The target is a metal-binding protein from Rhodoferax sp.

Target sequence: MRFILLLALWLVVGSLGHTTETQDTPTISLYAPRQCQPCADWAAQLAAAGYMLDWQEKEPAALRKIERWLNVPSGYESLHIARVKGYFLAGPIPMPAIQRLITEKPSARGLVRAEGGTIHLVGHDGRVVATPWP

Starting nanobody, numbered sequentially along the chain: QVQLQESGGGLVQAGGSLRLSCAASGTIGSILQTGWYRQAPGKERELVAGINILGKLYYADSVKSRFTISRDNAKNTVYLQMNSLKPEDTAVYYCAALDIRKVPRYYWGQGTQVTVSS

Predicted structure:
């Protein structure tokens, strides 16, 4: 819907008929080591939920650099990290949390998984928001 | 475990068409998605089109409406129909499959050259 306003520059879209063939399947860039069964398990969940994966194999040192580049807060280093729609996903984020993120589009850097399994937003100031994200 | 064989590349004039094929063989029962990547000289490899196990499609903005991905499950083959080719489409095109067996990774074909002359 957000880009419909840009496409609505076609103010006299009479009988044009909107094309519904546009595929709006989000791409998730997944940075993960070559041999990582938990990464593969999470990737399978993403694919089953309809996400297109761009898997990029990274050695652990490169993963640490990517975490720094994405501004993942200290203490949330993960076996894998992903990007979707401008957000980072640090670790195995559940599908409902990702779907909510893409739908609500909060002003945030991304999501982290705490050791207790709860999911939290990370604000642009680098703070982990204490209230869990669904 | 998974072997991918690309075919259909070649030299074509701008505005022309090519159809790439990617035949998969081996232990292919755990492939979750198949995609076409391309890599031009001096550039990073980019995903241009994909199809996942649910049949959902992806296209990069640079190829939307010109490229069509399809799948023939009986032949374990994924196709990329490339129409209205431009010189900037010149690249090595790679088929890739995401397999999640014991060694989760993309499996890659050898690549096929597509060259679009002006």
């Amino acid at each position: 819907m957000r880009f419909i306003l840009l496409l609505a520059l076609w103010l006299v879209v009479g009988s044009l008929g909107h094309t519904t063939e546009t595929q709006d399947t989000p791409t998730i860039s997944l940075y993960a080591p070559r041999q990582c069964q938990p990464c593969a398990d999470w990737a399978a969940q993403l694919a089953a939920a309809g996400y297109m994966l761009d898997w990029q194999e990274k050695e652990p040192a490169a993963l640490r650099k990517i975490e720094r580049w994405l501004n993942v807060p200290s203490g949330y280093e993960s076996l894998h990290i992903a990007r979707v729609k401008g957000y980072f996903l640090a670790g195995p984020i559940p599908m409902p949390a990702i779907q909510r993120l893409i739908t609500e589009k909060p002003s945030a850097r991304g999501l982290v998984r705490a050791e207790g399994g709860t999911i939290h937003l990370v604000g642009h100031d680098g703070r982990v928001v204490a209230t869990p994200w669904p | 475990q998974v072997q991918l064989q690309e075919s259909g590349g070649g030299l074509v004039q701008a505005g022309g068409s090519l159809r790439l094929s990617c035949a998969a063989s081996g232990t292919i029962g755990s492939i979750l998605q198949t995609g076409w990547y391309r890599q031009a000289p001096g550039k990073e490899r980019e995903l241009v089109a994909g199809i996942n196990i649910l049949g959902k499609l992806y296209y990069a903005d640079s190829v939307k409406s010109r490229f069509t991905i399809s799948r023939d499950n009986a032949k374990n083959t994924v196709y990329l129909q490339m129409n209205s080719l431009k010189p900037e489409d010149t690249a090595v095109y790679y088929c890739a499959a995401l397999d999640i067996r014991k060694v989760p990774r993309y499996y890659w074909g050898q690549g096929t050259q597509v060259t679009v002359s002006s």

All structures and binding outcomes described here were computed, and none was measured in an experiment.

The first variant combined L32I in the binder's CDR1 with R101E in CDR3, and it ranked level with the starting design. Isoleucine rested against target Ala47 as leucine had, while position 101 only grazed target Gln37 with either charge. The starting design remained the template, the design on which the next mutations were made.

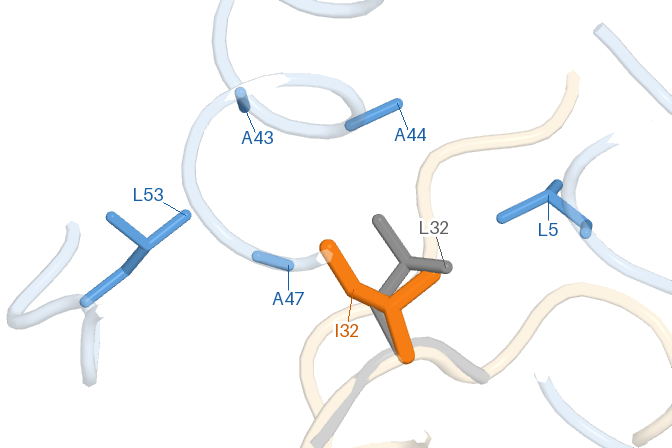
L32I near target Ala43, Ala44 and Ala47, with the old binder overlaid on the new pose (old side chain gray, new orange, target residues blue). These views use one predicted model apiece and draw its polar contacts as dashes; the text goes by what most predictions agree on, which may be fewer bonds.

L57Y, in CDR2, was predicted to be harmless and was not kept. Leucine had scarcely reached target Gln23 and Thr25, whereas Tyr57 formed backbone-to-backbone hydrogen bonds with both and lay against Gln23. Binder Leu98 meanwhile lost its packing on target Trp55, which may have offset the gain.

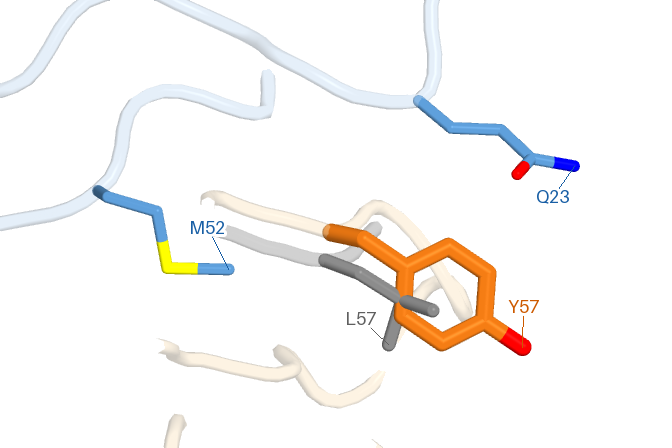
L57Y with target Gln23 and Met52.

With K102S in CDR3, the ranking was essentially unchanged, so the template stayed. Lysine and serine both merely brushed target Gln37, suggesting that the positive charge did little there. A hydrogen bond from binder framework residue Tyr37 to target Asp54 disappeared without evident cost.

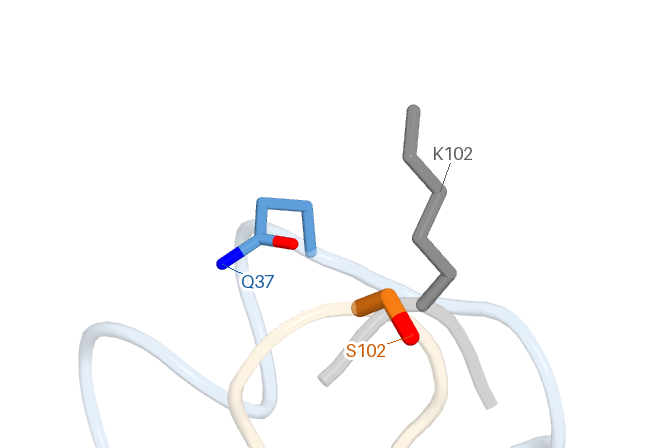
K102S beside target Gln37, with the old binder overlaid on the new pose.

The CDR2 mutation Y58K gave a better predicted binder and became the template. Tyrosine had packed against target Thr27 and Met52, while lysine made only glancing contact with these and with target residues 23 to 25.

The benefit probably came from the surrounding rearrangement. Binder Asn52 gained a hydrogen bond to the backbone of target Gly50, binder Leu54 settled against that glycine, and binder Arg105 no longer sat near the like-charged target Arg34. Two hydrogen bonds were given up, from binder Tyr37 to target Asp54 and from binder Tyr106 to the backbone of target Leu53.

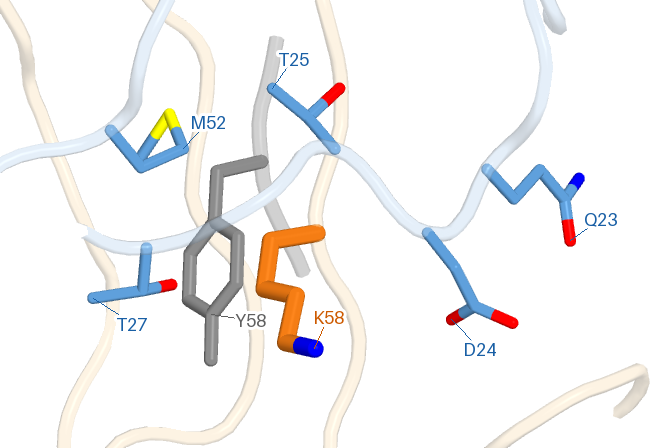
Y58K with target Gln23, Asp24, Thr25, Thr27 and Met52.

G55T, also in CDR2, left the modelled interface about as good as before and was set aside. Neither glycine nor threonine had any lasting contact with the target. Binder Lys58 and the backbone of binder Tyr59 picked up contacts with target Asp24, to no clear advantage.

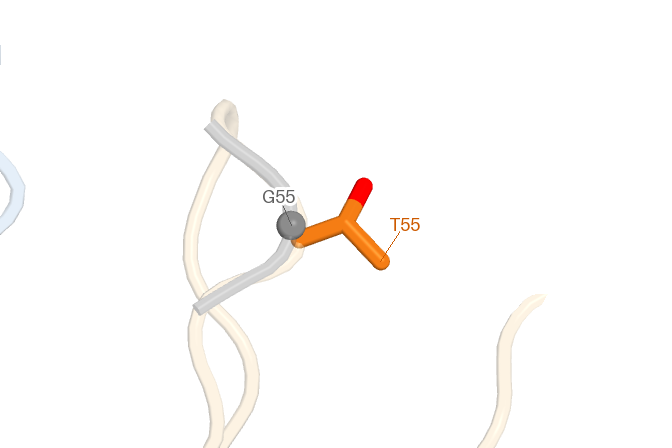
G55T, with no target residue close enough to be drawn.

When G50H and Y59F were introduced together in CDR2, the modelled interface deteriorated sharply, and the pair was dropped. Binder Gly50 had lightly touched target Met52, and binder Tyr59 had skimmed target Gln23. The variant could not be placed reliably on the target, so its contacts were unknown. A histidine ring may have crowded a site that had held no side chain, but loss of the tyrosine hydroxyl could not be ruled out.

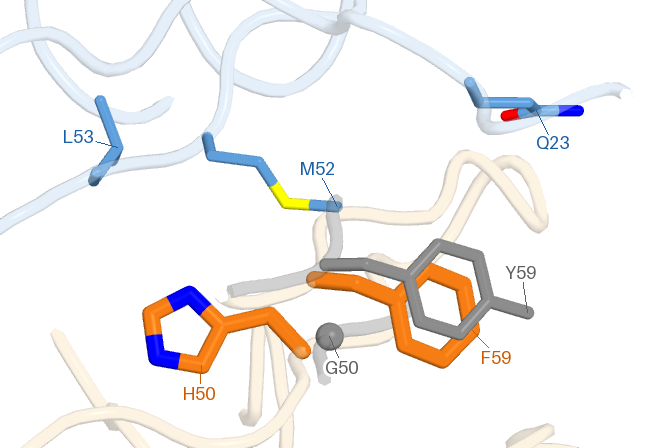
G50H and Y59F with target Gln23, Met52 and Leu53.

Pairing K102S with Y106T in CDR3 produced a poorer predicted binder, which was not carried forward. Position 102 stayed peripheral, trading faint contact with target Gln37 and Ala40 for faint contact with Gln35. In the template, Tyr106 hydrogen-bonded to the backbone of target Trp55, but the shorter threonine held no steady contact. Binder Leu54 also left target Gly50, although binder Lys58 gained packing on target Met52. Since K102S alone had been neutral on the earlier template, Y106T was the likelier cause.

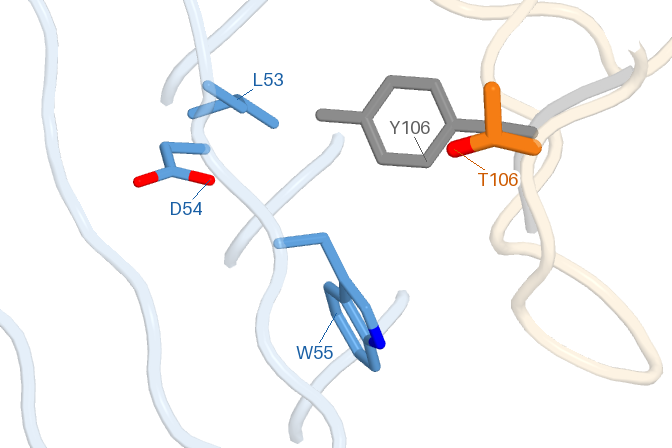
Y106T with target Leu53, Asp54 and Trp55.

The next variant carried L32V in CDR1 and K56R in CDR2. It ranked far better, and both mutations joined Y58K in the template. Valine preserved leucine's contact with target Ala47. Arginine lay against target Thr25 and Gly50 as lysine had, and added a hydrogen bond to the Gly50 backbone.

Arginine's guanidinium group offers several donors to a backbone carbonyl, so this bond was a plausible source of the gain, though neither mutation was tested alone. The improvement came despite the loss of binder Lys64's salt bridge to target Asp24 and binder Val103's packing on target Gln35.

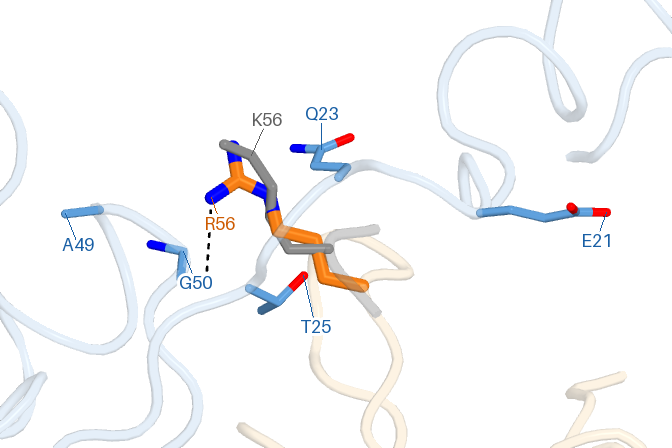
K56R with target Glu21, Gln23, Thr25, Ala49 and Gly50.

L57T, in CDR2, ranked about the same as this template and was not adopted. Where leucine had only skirted target Thr25, Thr57 made a backbone-to-backbone hydrogen bond with it, and binder Lys64 regained its salt bridge to target Asp24. As with L57Y, extra bonds to this stretch of the target brought no predicted benefit.

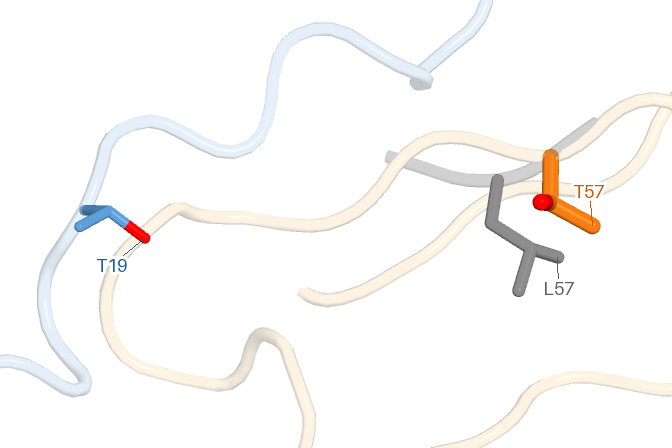
L57T with target Thr19.

The CDR3 pair I100L and V103F was neither a better nor a poorer predicted binder, leaving the template in place. Leucine covered the same helical target residues as isoleucine, Ala43 and Ala44, whose methyl groups suit an aliphatic partner. Valine had hardly touched target Arg34, while the larger phenylalanine packed against target Gln35. The salt bridge from binder Lys64 to target Asp24 returned, but binder Asp61 also approached that aspartate, bringing like charges together.

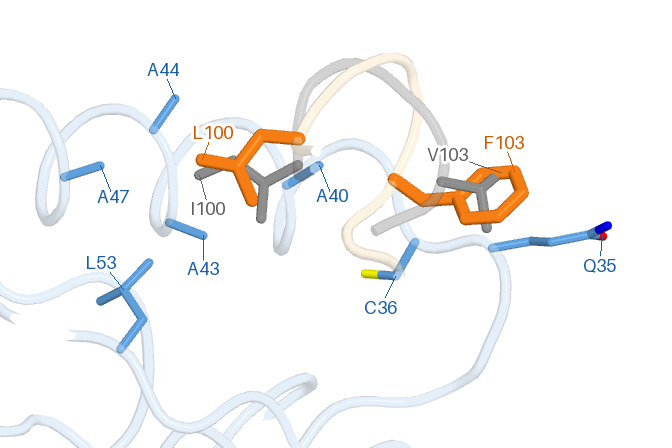
I100L and V103F with target Gln35, Cys36, Ala40, Ala43, Ala44, Ala47 and Leu53.

V103Q together with Y106M, both in CDR3, was predicted to be very harmful and was discarded. Gln103 reached target Gln35, much as phenylalanine had. Met106, however, kept neither the tyrosine's packing on target Trp55 nor its hydrogen bond to that residue's backbone. Methionine is hydrophobic but has no ring or hydroxyl. Although the mutations were not separated, this second setback after replacing Tyr106 pointed to a need for its particular chemistry.

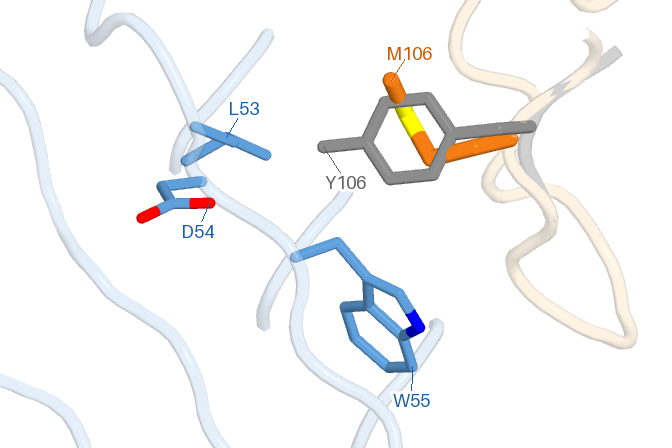
Y106M with target Leu53, Asp54 and Trp55.

Combining L57T in CDR2 with I100L in CDR3 made no appreciable difference to the ranking, and the template was retained. Thr57 again replaced a marginal contact with a backbone hydrogen bond to target Thr25, and Leu100 took isoleucine's place on target Ala43 and Ala44. Binder Lys58 and Lys64 both engaged target Asp24, again without a predicted payoff.

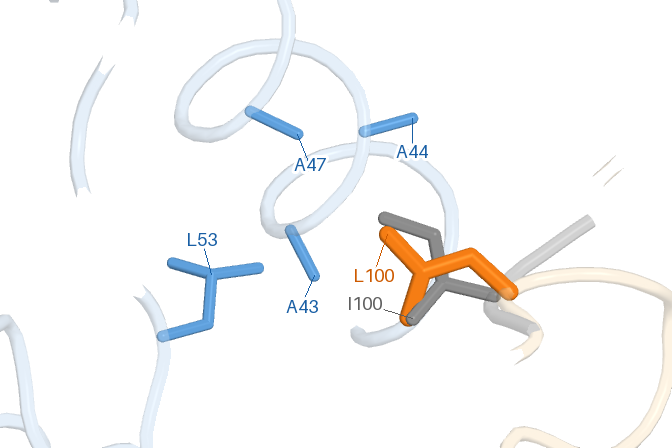
I100L with target Ala43, Ala44, Ala47 and Leu53.

The single CDR2 mutation L54Y ranked far worse and was rejected. Leucine had sat against target Gly50, whereas tyrosine lay on the helical target residues Ala47 and Ala48. A glycine lets a partner come close to the backbone, and the ring may have been too bulky for so close a fit. A backbone hydrogen bond from binder Leu57 to target Thr25 and the salt bridge from binder Lys64 to target Asp24 did not compensate.

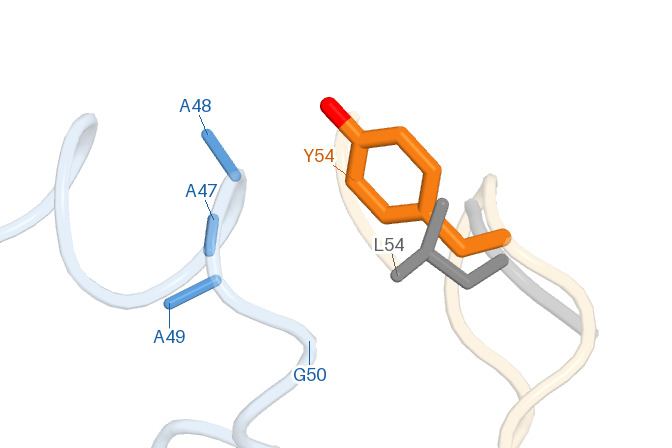
L54Y with target Ala47, Ala48, Ala49 and Gly50.

R101Y, in CDR3, was predicted to be harmless, and the template did not change. Neither arginine nor tyrosine engaged the target consistently, which probably explained why so different a side chain was tolerated. Binder Lys64 once more paired with target Asp24.

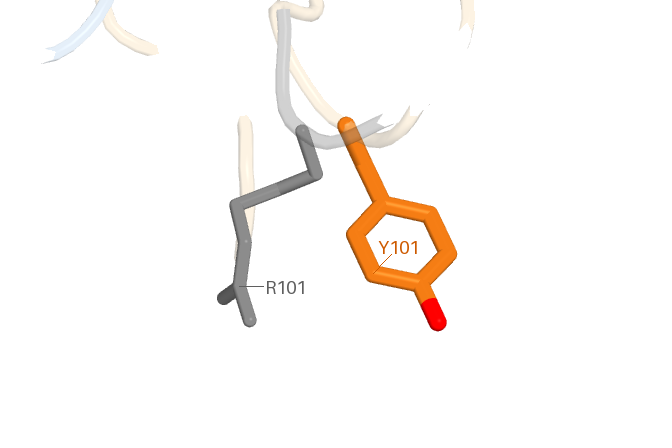
R101Y, with no target residue near enough to be drawn.

With L54V in CDR2 and K102G in CDR3, the modelled interface held steady, and neither mutation was kept. Unlike tyrosine, valine maintained leucine's packing on target Gly50, consistent with a preference for a compact aliphatic group. Position 102 stayed at the fringe of target Gln37 and Ala40 even without a side chain.

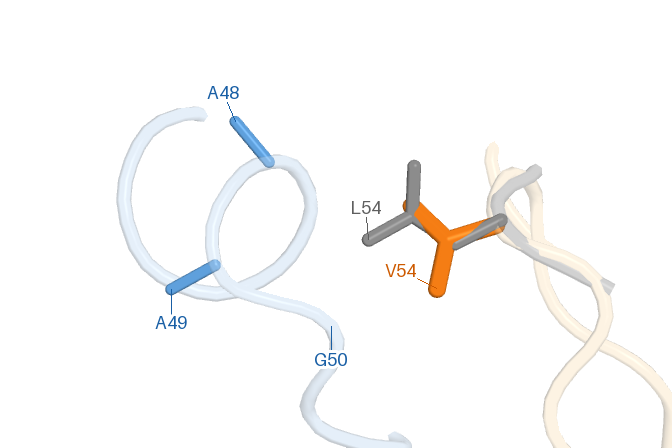
L54V with target Ala48, Ala49 and Gly50.

The best design overall carried L32V, K56R and Y58K. It was a far better predicted binder than the starting nanobody, with a moderately confident modelled interface.

Its sequence: QVQLQESGGGLVQAGGSLRLSCAASGTIGSIVQTGWYRQAPGKERELVAGINILGRLKYADSVKSRFTISRDNAKNTVYLQMNSLKPEDTAVYYCAALDIRKVPRYYWGQGTQVTVSS

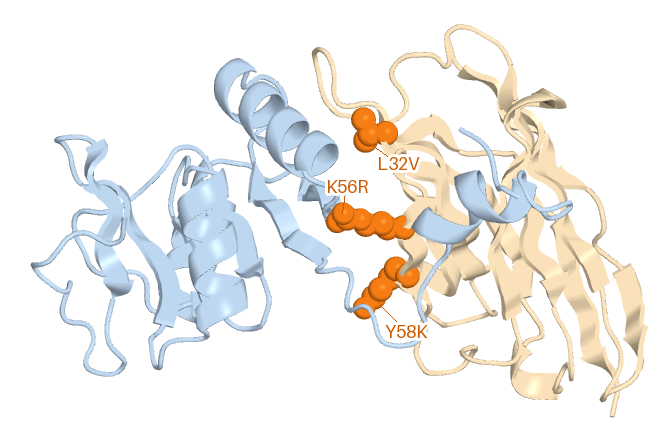
The final complex, with the target pale blue, the binder pale orange and the side chains that differ from the start as orange spheres.

The predictions favored a binder that gathered CDR2 around target Gly50, with Asn52 and Arg56 hydrogen-bonding to its backbone and leucine or valine at position 54 packed against it. Nearby, lysine was preferred to tyrosine at binder position 58, beside target Met52. The alanine-rich target helix suited aliphatic side chains, with binder Val32 on Ala47 and isoleucine or leucine at binder position 100 on Ala43 and Ala44.

Along the target strand, binder Gln33 contacted Met52 and Leu53 and bonded to the Leu53 backbone, binder Leu98 covered Leu53 and Trp55, and binder Pro104 lay on Trp55 and the helical Ala40. These three binder residues, like Asn52, were never varied, so their importance rested on contacts alone. Binder position 106 appeared to need tyrosine, which both packed on target Trp55 and bonded to its backbone.

The predictions argued against tyrosine at binder position 54, the variants replacing Tyr106, and the combination of G50H and Y59F. They showed little to gain from the substitutions tried at binder positions 55, 57, 101 and 102, or from added contacts with target Asp24.